# Designing a nanobody against a DUF3244 protein from Bacteroides eggerthii

A binder for this site on the Bacteroides eggerthii DUF3244 domain-containing protein has to cover exposed hydrophobic side chains on β-strands while accommodating the acidic groups beside them. Nonpolar surface is favorable to bury, but a carboxylate taken out of water needs a polar partner. All structures and binding outcomes here are computed predictions, not measurements.

Target sequence: MADTRSSPAILITQDNNIIYIYTDSPIQNIKITVKDETGNLVYSEYITNIYNRYPIFINNAESGIYMINLTINYTFQYYGIFDINE

Starting nanobody (VHH): QVQLVESGGGLVQAGGSLRLSCAASGFTSPASFGYWYRQAPGKEREWVAAITAIRDRTRYADSVKGRFTISRDNAKNTVYLQMNSLKPEDTAVYYCNVKYINPAGELDDYWGQGTQVTVSA

Folding the sequences together gives this model.
């Protein structure tokens, strides 16, 4: 089952090069960053007013291990790890 | 309480070798990411090498490729940096950094105190 926190509740899933962010309540502000194994930024986006499911597309990413960070409403931090194969 | 202790630094002649160790205590699982950084006097800290827990993937800065090897020993909770063919420009304080990401999405980011490496011409 997804690893959620009491507030906010976040689930991150992966389907190939698409990362899905699930929320159980509306999020007014979210910053999404993805870094590669060396710490280089490969994706960055600011989004307002997301709810339920939000897809992000990591196009042209090399195979490897990536770290995602979500900054929710400018204060809450959530981190995940993704393995992009081929 | 979690602690990282670096060791293995010292003075060595150009062309020599050193093996740095970063021993972690108080951890219950392997780090998600292990890193080595270095900082020479008057310069910004720079990334040197990385190793991931998943598939033990390794990466290196161009300046050290072919000379340095990062590795780890999960039984000892230790990350290593084998440094061969050392050059005076490798002189720096070397720092270990380990990152833990738990199932709740929380990041624990730990740094060692640094160990001096000095390479004489």
């Amino acid at each position: 089952m997804a690893d959620t926190r009491s507030s906010p509740a976040i689930l991150i899933t992966q389907d190939n090069n698409i990362i899905y962010i699930y929320t159980d309540s509306p999020i007014q502000n979210i910053k999404i960053t993805v870094k590669d194994e060396t710490g280089n930024l490969v994706y960055s986006e600011y989004i307002t007013n997301i709810y339920n499911r939000y897809p992000i597309f990591i196009n042209n990413a090399e195979s490897g291990i990536y770290m995602i960070n979500l900054t929710i409403n400018y204060t809450f931090q959530y981190y995940g790890i993704f393995d992009i194969n081929e | 309480q979690v602690q990282l202790v670096e060791s293995g630094g010292g003075l060595v002649q150009a062309g020599g070798s050193l093996r740095l160790s970063c021993a972690a205590s108080g951890f219950t699982s392997p780090a998600s990411f292990g890193y080595w950084y270095r900082q020479a006097p008057g310069k910004e800290r720079e990334w040197v090498a990385a190793i991931t827990a998943i598939r033990d993937r390794t990466r290196y800065a161009d300046s050290v490729k072919g000379r340095f090897t990062i590795s780890r020993d999960n039984a000892k909770n230790t990350v290593y940096l084998q440094m061969n063919s050392l050059k005076p420009e490798d002189t720096a304080v070397y720092y270990c950094n380990v990152k833990y990401i738990n199932p709740a999405g929380e990041l624990d980011d730990y740094w060692g105190q640094g160990t001096q490496v000095t390479v004489s011409a």

Numbering runs sequentially along each chain, without an antibody scheme.

In the starting model, the binder's Phe33, Thr52, Ile54, Ile101 and Leu107 cover a patch formed by target Ile65, Met67, Tyr79 and Ile81. Binder Arg57 and Arg59 pair with target Glu37, and Arg55 with target Asp83. The binder's Trp47 rests on target Thr38, while its Gly105 meets the backbone of Tyr79.

## 1. Lys99 to Ile

Changing Lys99 to Ile in CDR3 greatly decreases predicted affinity relative to the start. The lysine has no persistent contact with the target, yet the mutant cannot be placed on it reliably. The contacts do not explain this, though a β-branched residue here might alter the shape of CDR3.

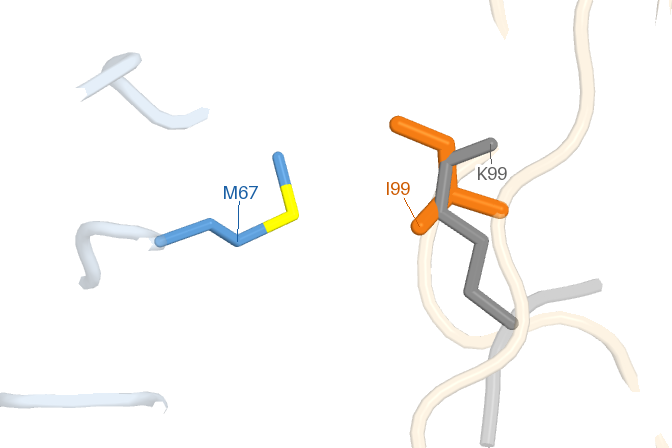
Lys99 to Ile, with the old side chain in gray, the new one in orange and target Met67 in blue. Dashes in these pictures mark polar contacts in a single prediction; only those that persist from model to model count as bonds in the text.

## 2. Ile54 to Arg

Ile54 to Arg, in CDR2, is disfavored by the calculation. Isoleucine lies against target Ile65, whereas the arginine mutant has no dependable binding geometry. Although target Asp83 is nearby, a flexible, charged side chain seems a poor exchange for that hydrophobic contact.

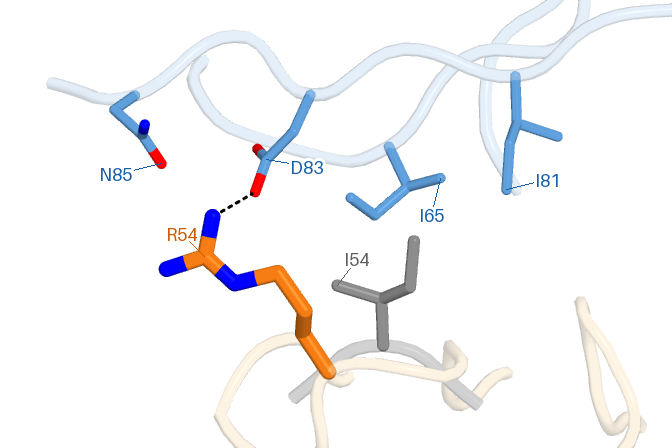
Ile54 to Arg, with target Ile65, Ile81, Asp83 and Asn85.

## 3. Arg59 to Tyr

Computed binding goes down sharply when Arg59 in CDR2 becomes Tyr. The arginine lies along target Glu37 and Thr38 and forms a salt bridge with the glutamate. The mutant's placement is uncertain, plausibly because tyrosine offers surface for packing but no charge to balance the carboxylate.

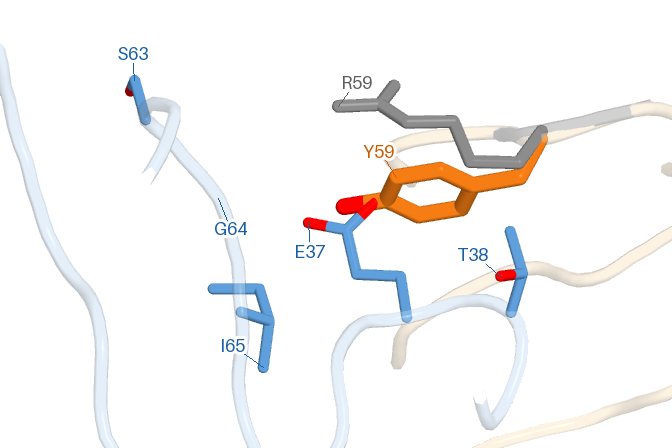
Arg59 to Tyr, overlaid on the earlier pose, with target residues including Glu37 and Thr38.

## 4. Ala53 to Arg

Ala53 to Arg, also in CDR2, is predicted to boost binding. Neither residue makes a lasting contact with the target, but binder Phe33 gains packing against target Glu37. The benefit may be indirect, through a shift in the loops or added positive charge near an acidic site. This mutant becomes the best design so far.

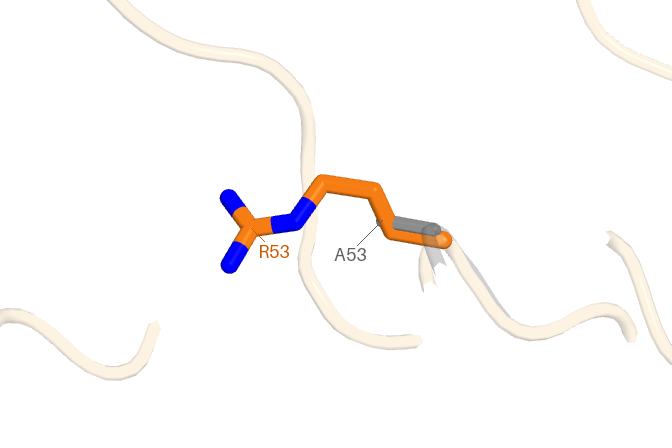
Ala53 to Arg, with no target residue close enough to draw.

## 5. Arg55 to Leu

With Arg55 changed to Leu, the Arg53 design becomes a much poorer predicted binder. This CDR2 arginine forms a salt bridge with target Asp83 and a hydrogen bond to Asn85. A leucine side chain can make neither, which probably explains why no convincing complex emerges.

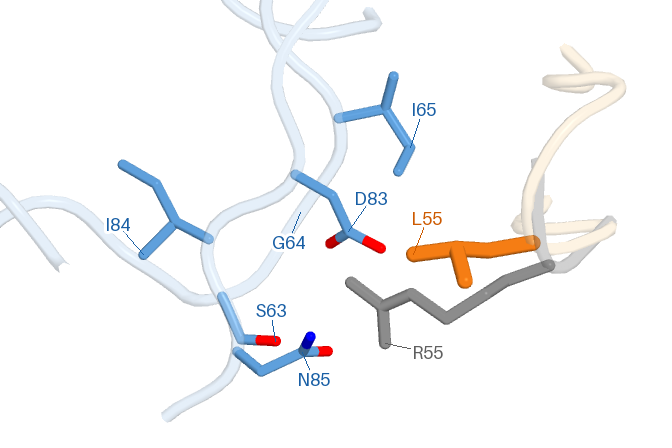
Arg55 to Leu, overlaid on the earlier pose, with target residues including Asp83, Ile84 and Asn85.

## 6. Leu107 to Thr

The calculation strongly disfavors Leu107 to Thr in CDR3. Leucine rests against target Tyr79, and the mutant has no well-defined position on the target. Threonine is shorter and more polar, so it may lack the nonpolar reach needed to cover the tyrosine.

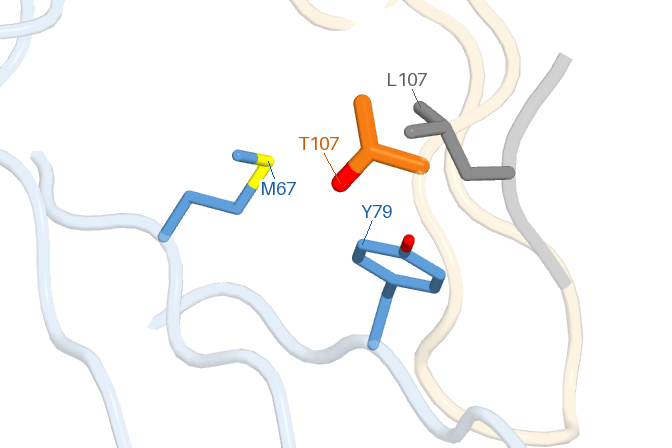
Leu107 to Thr, superimposed on the earlier pose, with target Met67 and Tyr79.

## 7. Gly105 to Arg

Predicted affinity decreases steeply with Gly105 to Arg in CDR3. The glycine backbone hydrogen-bonds to the backbone of target Tyr79, bringing the chains close together. The mutant gives no reliable complex, suggesting that a side chain obstructs this approach or disturbs a loop conformation suited to glycine.

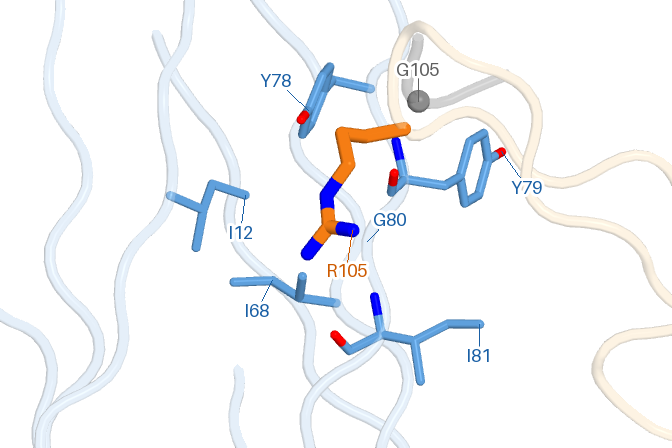
Gly105 to Arg, overlaid on the earlier pose, with target residues including Tyr78, Tyr79 and Gly80.

## 8. Gly105 to Asp

Gly105 to Asp is predicted to diminish binding severely. The glycine's backbone bond to target Tyr79 gives way to an uncertain arrangement of the chains. Since a short acidic residue fares like a long basic one, space or backbone geometry is a likelier cause than the sign of the charge.

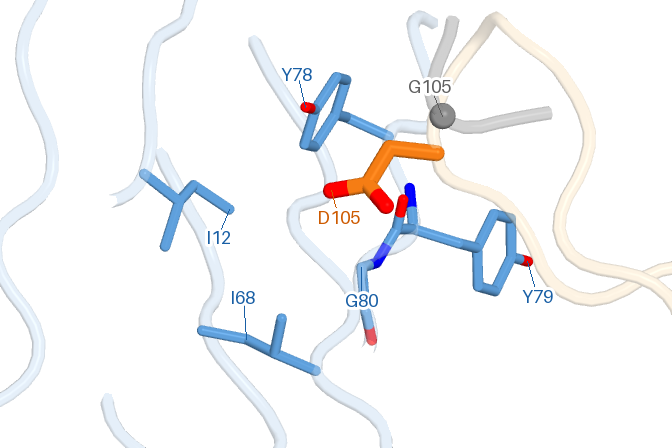
Gly105 to Asp, overlaid on the earlier pose, with target Ile12, Ile68, Tyr78, Tyr79 and Gly80.

## 9. Ile101 to Tyr

Ile101 to Tyr, in CDR3, yields a far poorer predicted binder. Isoleucine sits among target Met67, Tyr79 and Ile81, a good match for an aliphatic group. The tyrosine mutant cannot be positioned with confidence, perhaps because its rigid ring and hydroxyl need more room than this patch allows.

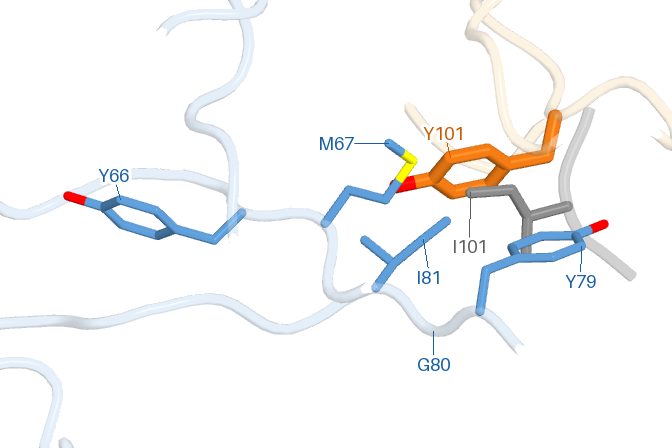
Ile101 to Tyr, with target Tyr66, Met67, Tyr79, Gly80 and Ile81.

## 10. Ser32 to Asp

Computed binding goes up when Ser32 in CDR1 becomes Asp. Serine only grazes target Ile81, while aspartate packs against it. Isoleucine offers the carboxylate no charged partner, so the gain may reflect fuller contact or an effect on loop shape. Asp32 joins Arg53 in the best design so far.

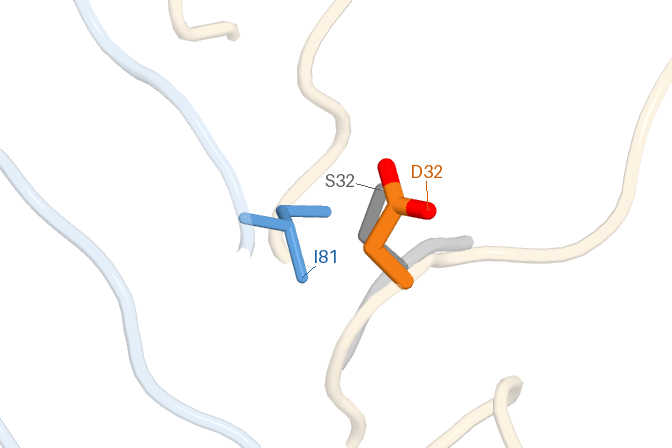
Ser32 to Asp, with target Ile81.

## 11. Gly34 to Ser

Gly34 to Ser, in CDR1, is favored by the calculation. Neither residue touches the target consistently, so the contacts offer no explanation. Serine allows less backbone freedom and might steady the binder's neighboring Phe33. The mutation is carried forward with Asp32 and Arg53.

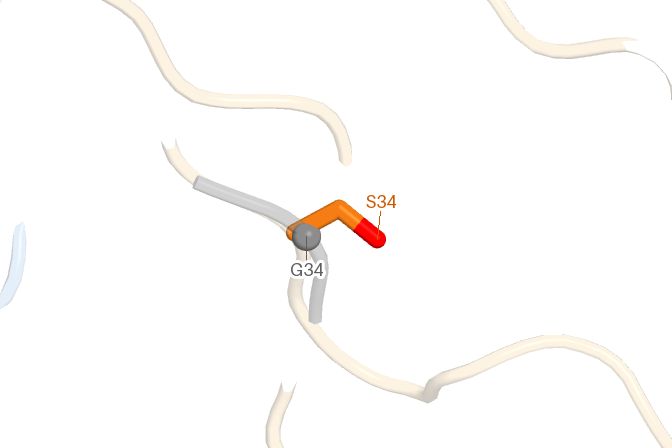
Gly34 to Ser, with no target residue near enough to show.

## 12. Gly105 to Trp

Gly105 to Trp sends computed binding far below that of the best design so far. Glycine supplies the backbone link to target Tyr79, and with tryptophan no trustworthy complex is found. A large aromatic group thus behaves like the charged replacements, reinforcing the inference that this position needs glycine's small size or flexibility.

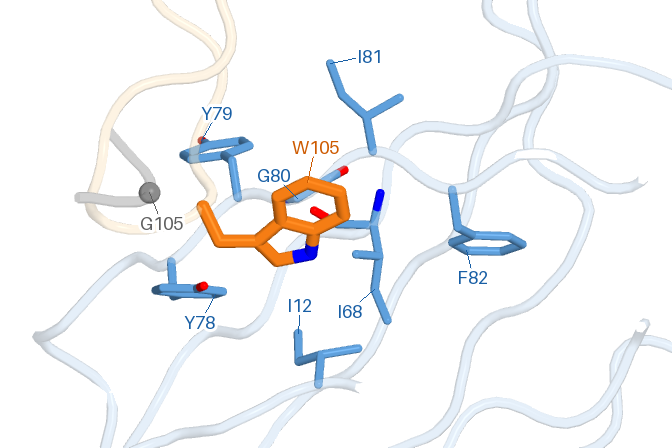
Gly105 to Trp, superimposed on the earlier pose, with target residues including Tyr78, Tyr79 and Phe82.

## 13. Arg57 to Thr

Predicted affinity decreases on changing Arg57 to Thr in CDR2. Arginine forms a salt bridge with target Glu37, hydrogen-bonds to the Ser63 backbone and lies against Glu37, Gly64 and Ile65. Threonine keeps only the packing on Glu37, and binder Phe33 loses its own contact with that residue. The position appears to benefit from both length and positive charge.

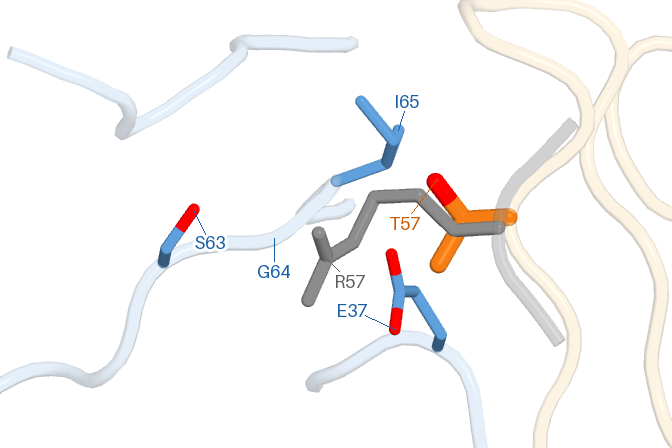
Arg57 to Thr, with target Glu37, Ser63, Gly64 and Ile65.

## 14. Leu107 to Phe

Leu107 to Phe is heavily disfavored by the calculation. Leucine contacts target Tyr79, but the mutant's placement is too uncertain to show any ring stacking in its stead. Hydrophobicity alone seems insufficient, and a flat, rigid ring may fit poorly where an aliphatic chain can adapt.

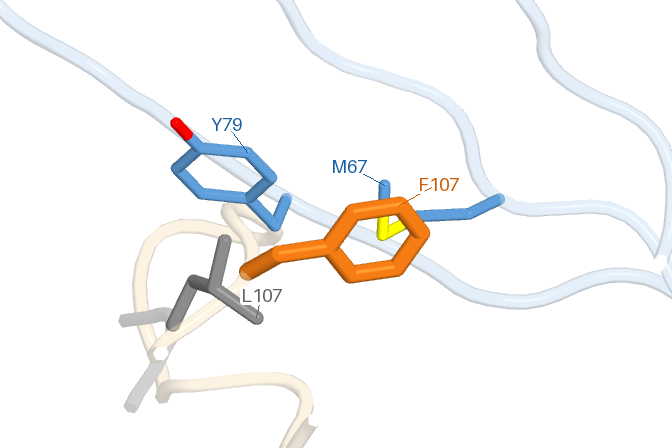
Leu107 to Phe, overlaid on the earlier pose, with target Met67 and Tyr79.

## 15. Asp32 to Gly

Mutating Asp32 to Gly is predicted to diminish binding greatly. It removes the side chain that meets target Ile81 and leaves the binding geometry unresolved. The order of preference, aspartate over serine over glycine, is consistent with a need for side-chain contact, a less flexible CDR1, or both.

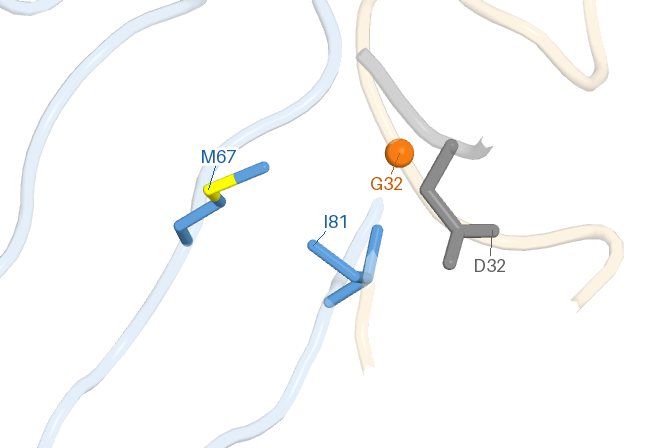
Asp32 to Gly, with target Met67 and Ile81.

## 16. Ile101 to Val

Ile101 to Val leaves predicted affinity about the same. In the best design so far, isoleucine touches target Met67, Tyr79, Gly80 and Ile81, while valine retains Tyr79 and Ile81. A smaller β-branched group apparently preserves enough of the hydrophobic fit. With no clear gain, Ile101 stays.

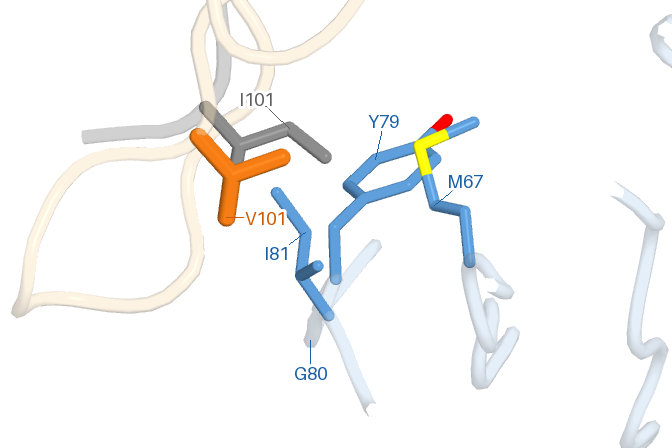
Ile101 to Val, with target Met67, Tyr79, Gly80 and Ile81.

## 17. Ala31 to Pro

Computed binding is essentially unchanged by Ala31 to Pro in CDR1. Neither residue has a sustained contact with the target, and the loop seems to accept proline's restricted backbone without benefiting from it. Ala31 is retained.

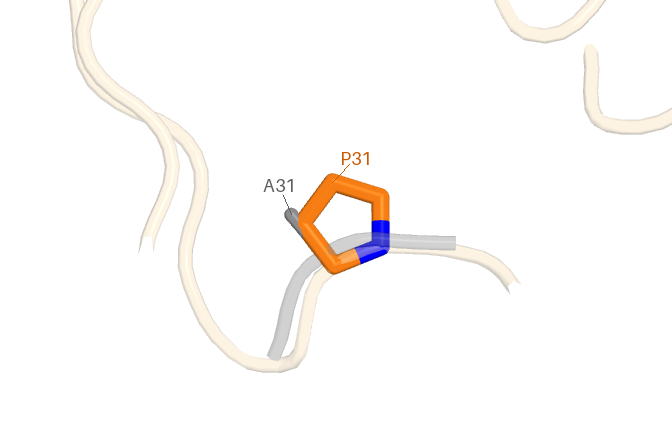
Ala31 to Pro, with no target residue close enough to draw.

## 18. Leu107 to Met

Leu107 to Met gives a comparable predicted binder. Methionine lies against target Tyr79, as leucine does. Together with the threonine and phenylalanine mutants, this suggests a need for a nonpolar side chain with both reach and some flexibility. The design keeps Leu107.

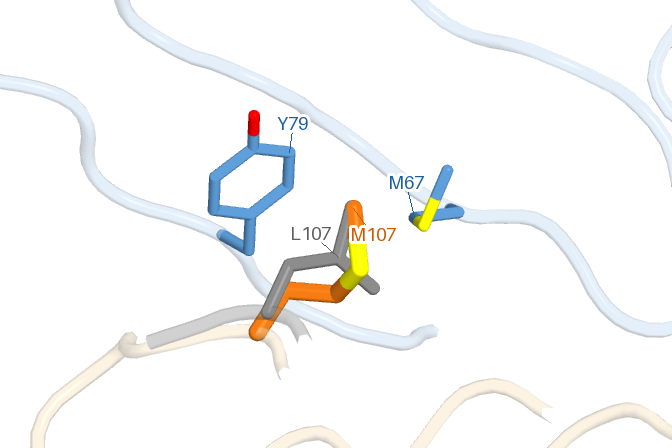
Leu107 to Met, with target Met67 and Tyr79.

## 19. Arg55 to Leu

Arg55 to Leu, now made with Asp32 and Ser34 present, again causes a large decrease in predicted affinity. Here the arginine pairs with target Asp83, hydrogen-bonds to Asn85 and the Ile84 backbone, and rests against Asn85. The leucine mutant has no credible placement, so the CDR1 gains apparently cannot make up for losing this polar network. Arg55 remains.

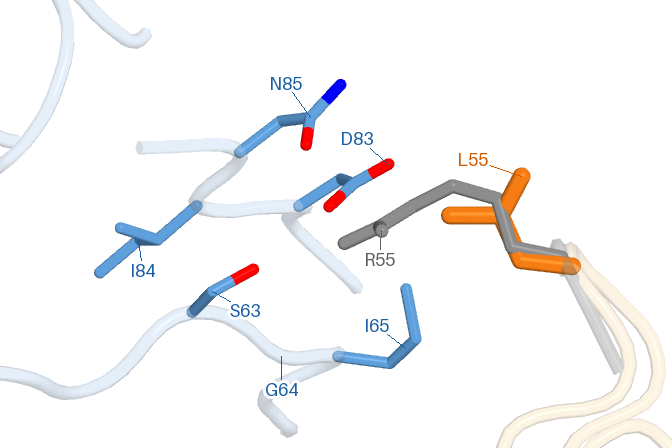
Arg55 to Leu, superimposed on the earlier pose, with target residues including Asp83, Ile84 and Asn85.

## The final design

The best design overall combines Ser32 to Asp, Gly34 to Ser and Ala53 to Arg. It is a far better predicted binder than the start, and its interface is modelled with confidence. The starting contacts persist, and binder Tyr35 also hydrogen-bonds to the backbone of target Glu37 and touches Thr38, an addition that cannot be assigned to any one mutation.

Final sequence: QVQLVESGGGLVQAGGSLRLSCAASGFTSPADFSYWYRQAPGKEREWVAAITRIRDRTRYADSVKGRFTISRDNAKNTVYLQMNSLKPEDTAVYYCNVKYINPAGELDDYWGQGTQVTVSA

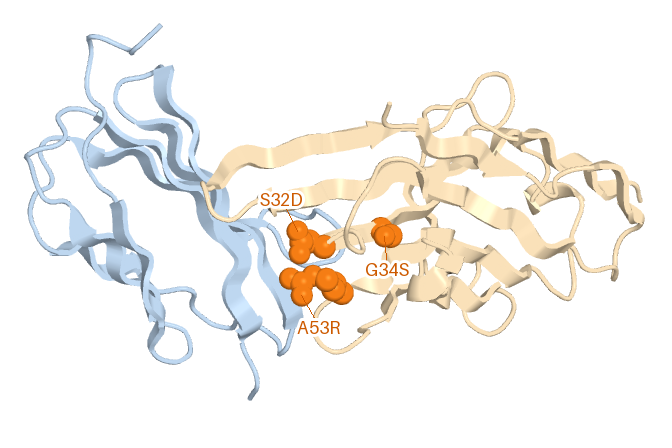
The final complex, with the target in pale blue, the binder in pale orange and side chains that differ from the start as orange spheres.

## What this target wants from a binder

The predictions favor a closely fitted hydrophobic center flanked by arginines. Binder Arg57 and Arg59 pair with target Glu37, and Arg55 engages target Asp83 and Asn85. The neutral replacement tried at each lowers computed binding.

Over target Ile65, Met67, Tyr79 and Ile81, the favored design keeps Phe33 and uses aliphatic side chains: Ile at binder position 54, Ile or Val at 101, and Leu or Met at 107. Glycine is preferred at 105, where the backbones meet. Phe33, Tyr35, Trp47 and Thr52 all contribute binder contacts, but their alternatives are untested.

The calculations argue against Arg at 54, Ile at 99, Tyr at 101, Thr or Phe at 107, Gly at 32, and charged or bulky residues at 105. They favor preserving the central contacts while adjusting their neighbors, with Asp32 against target Ile81, and Ser34 and Arg53 probably helping indirectly.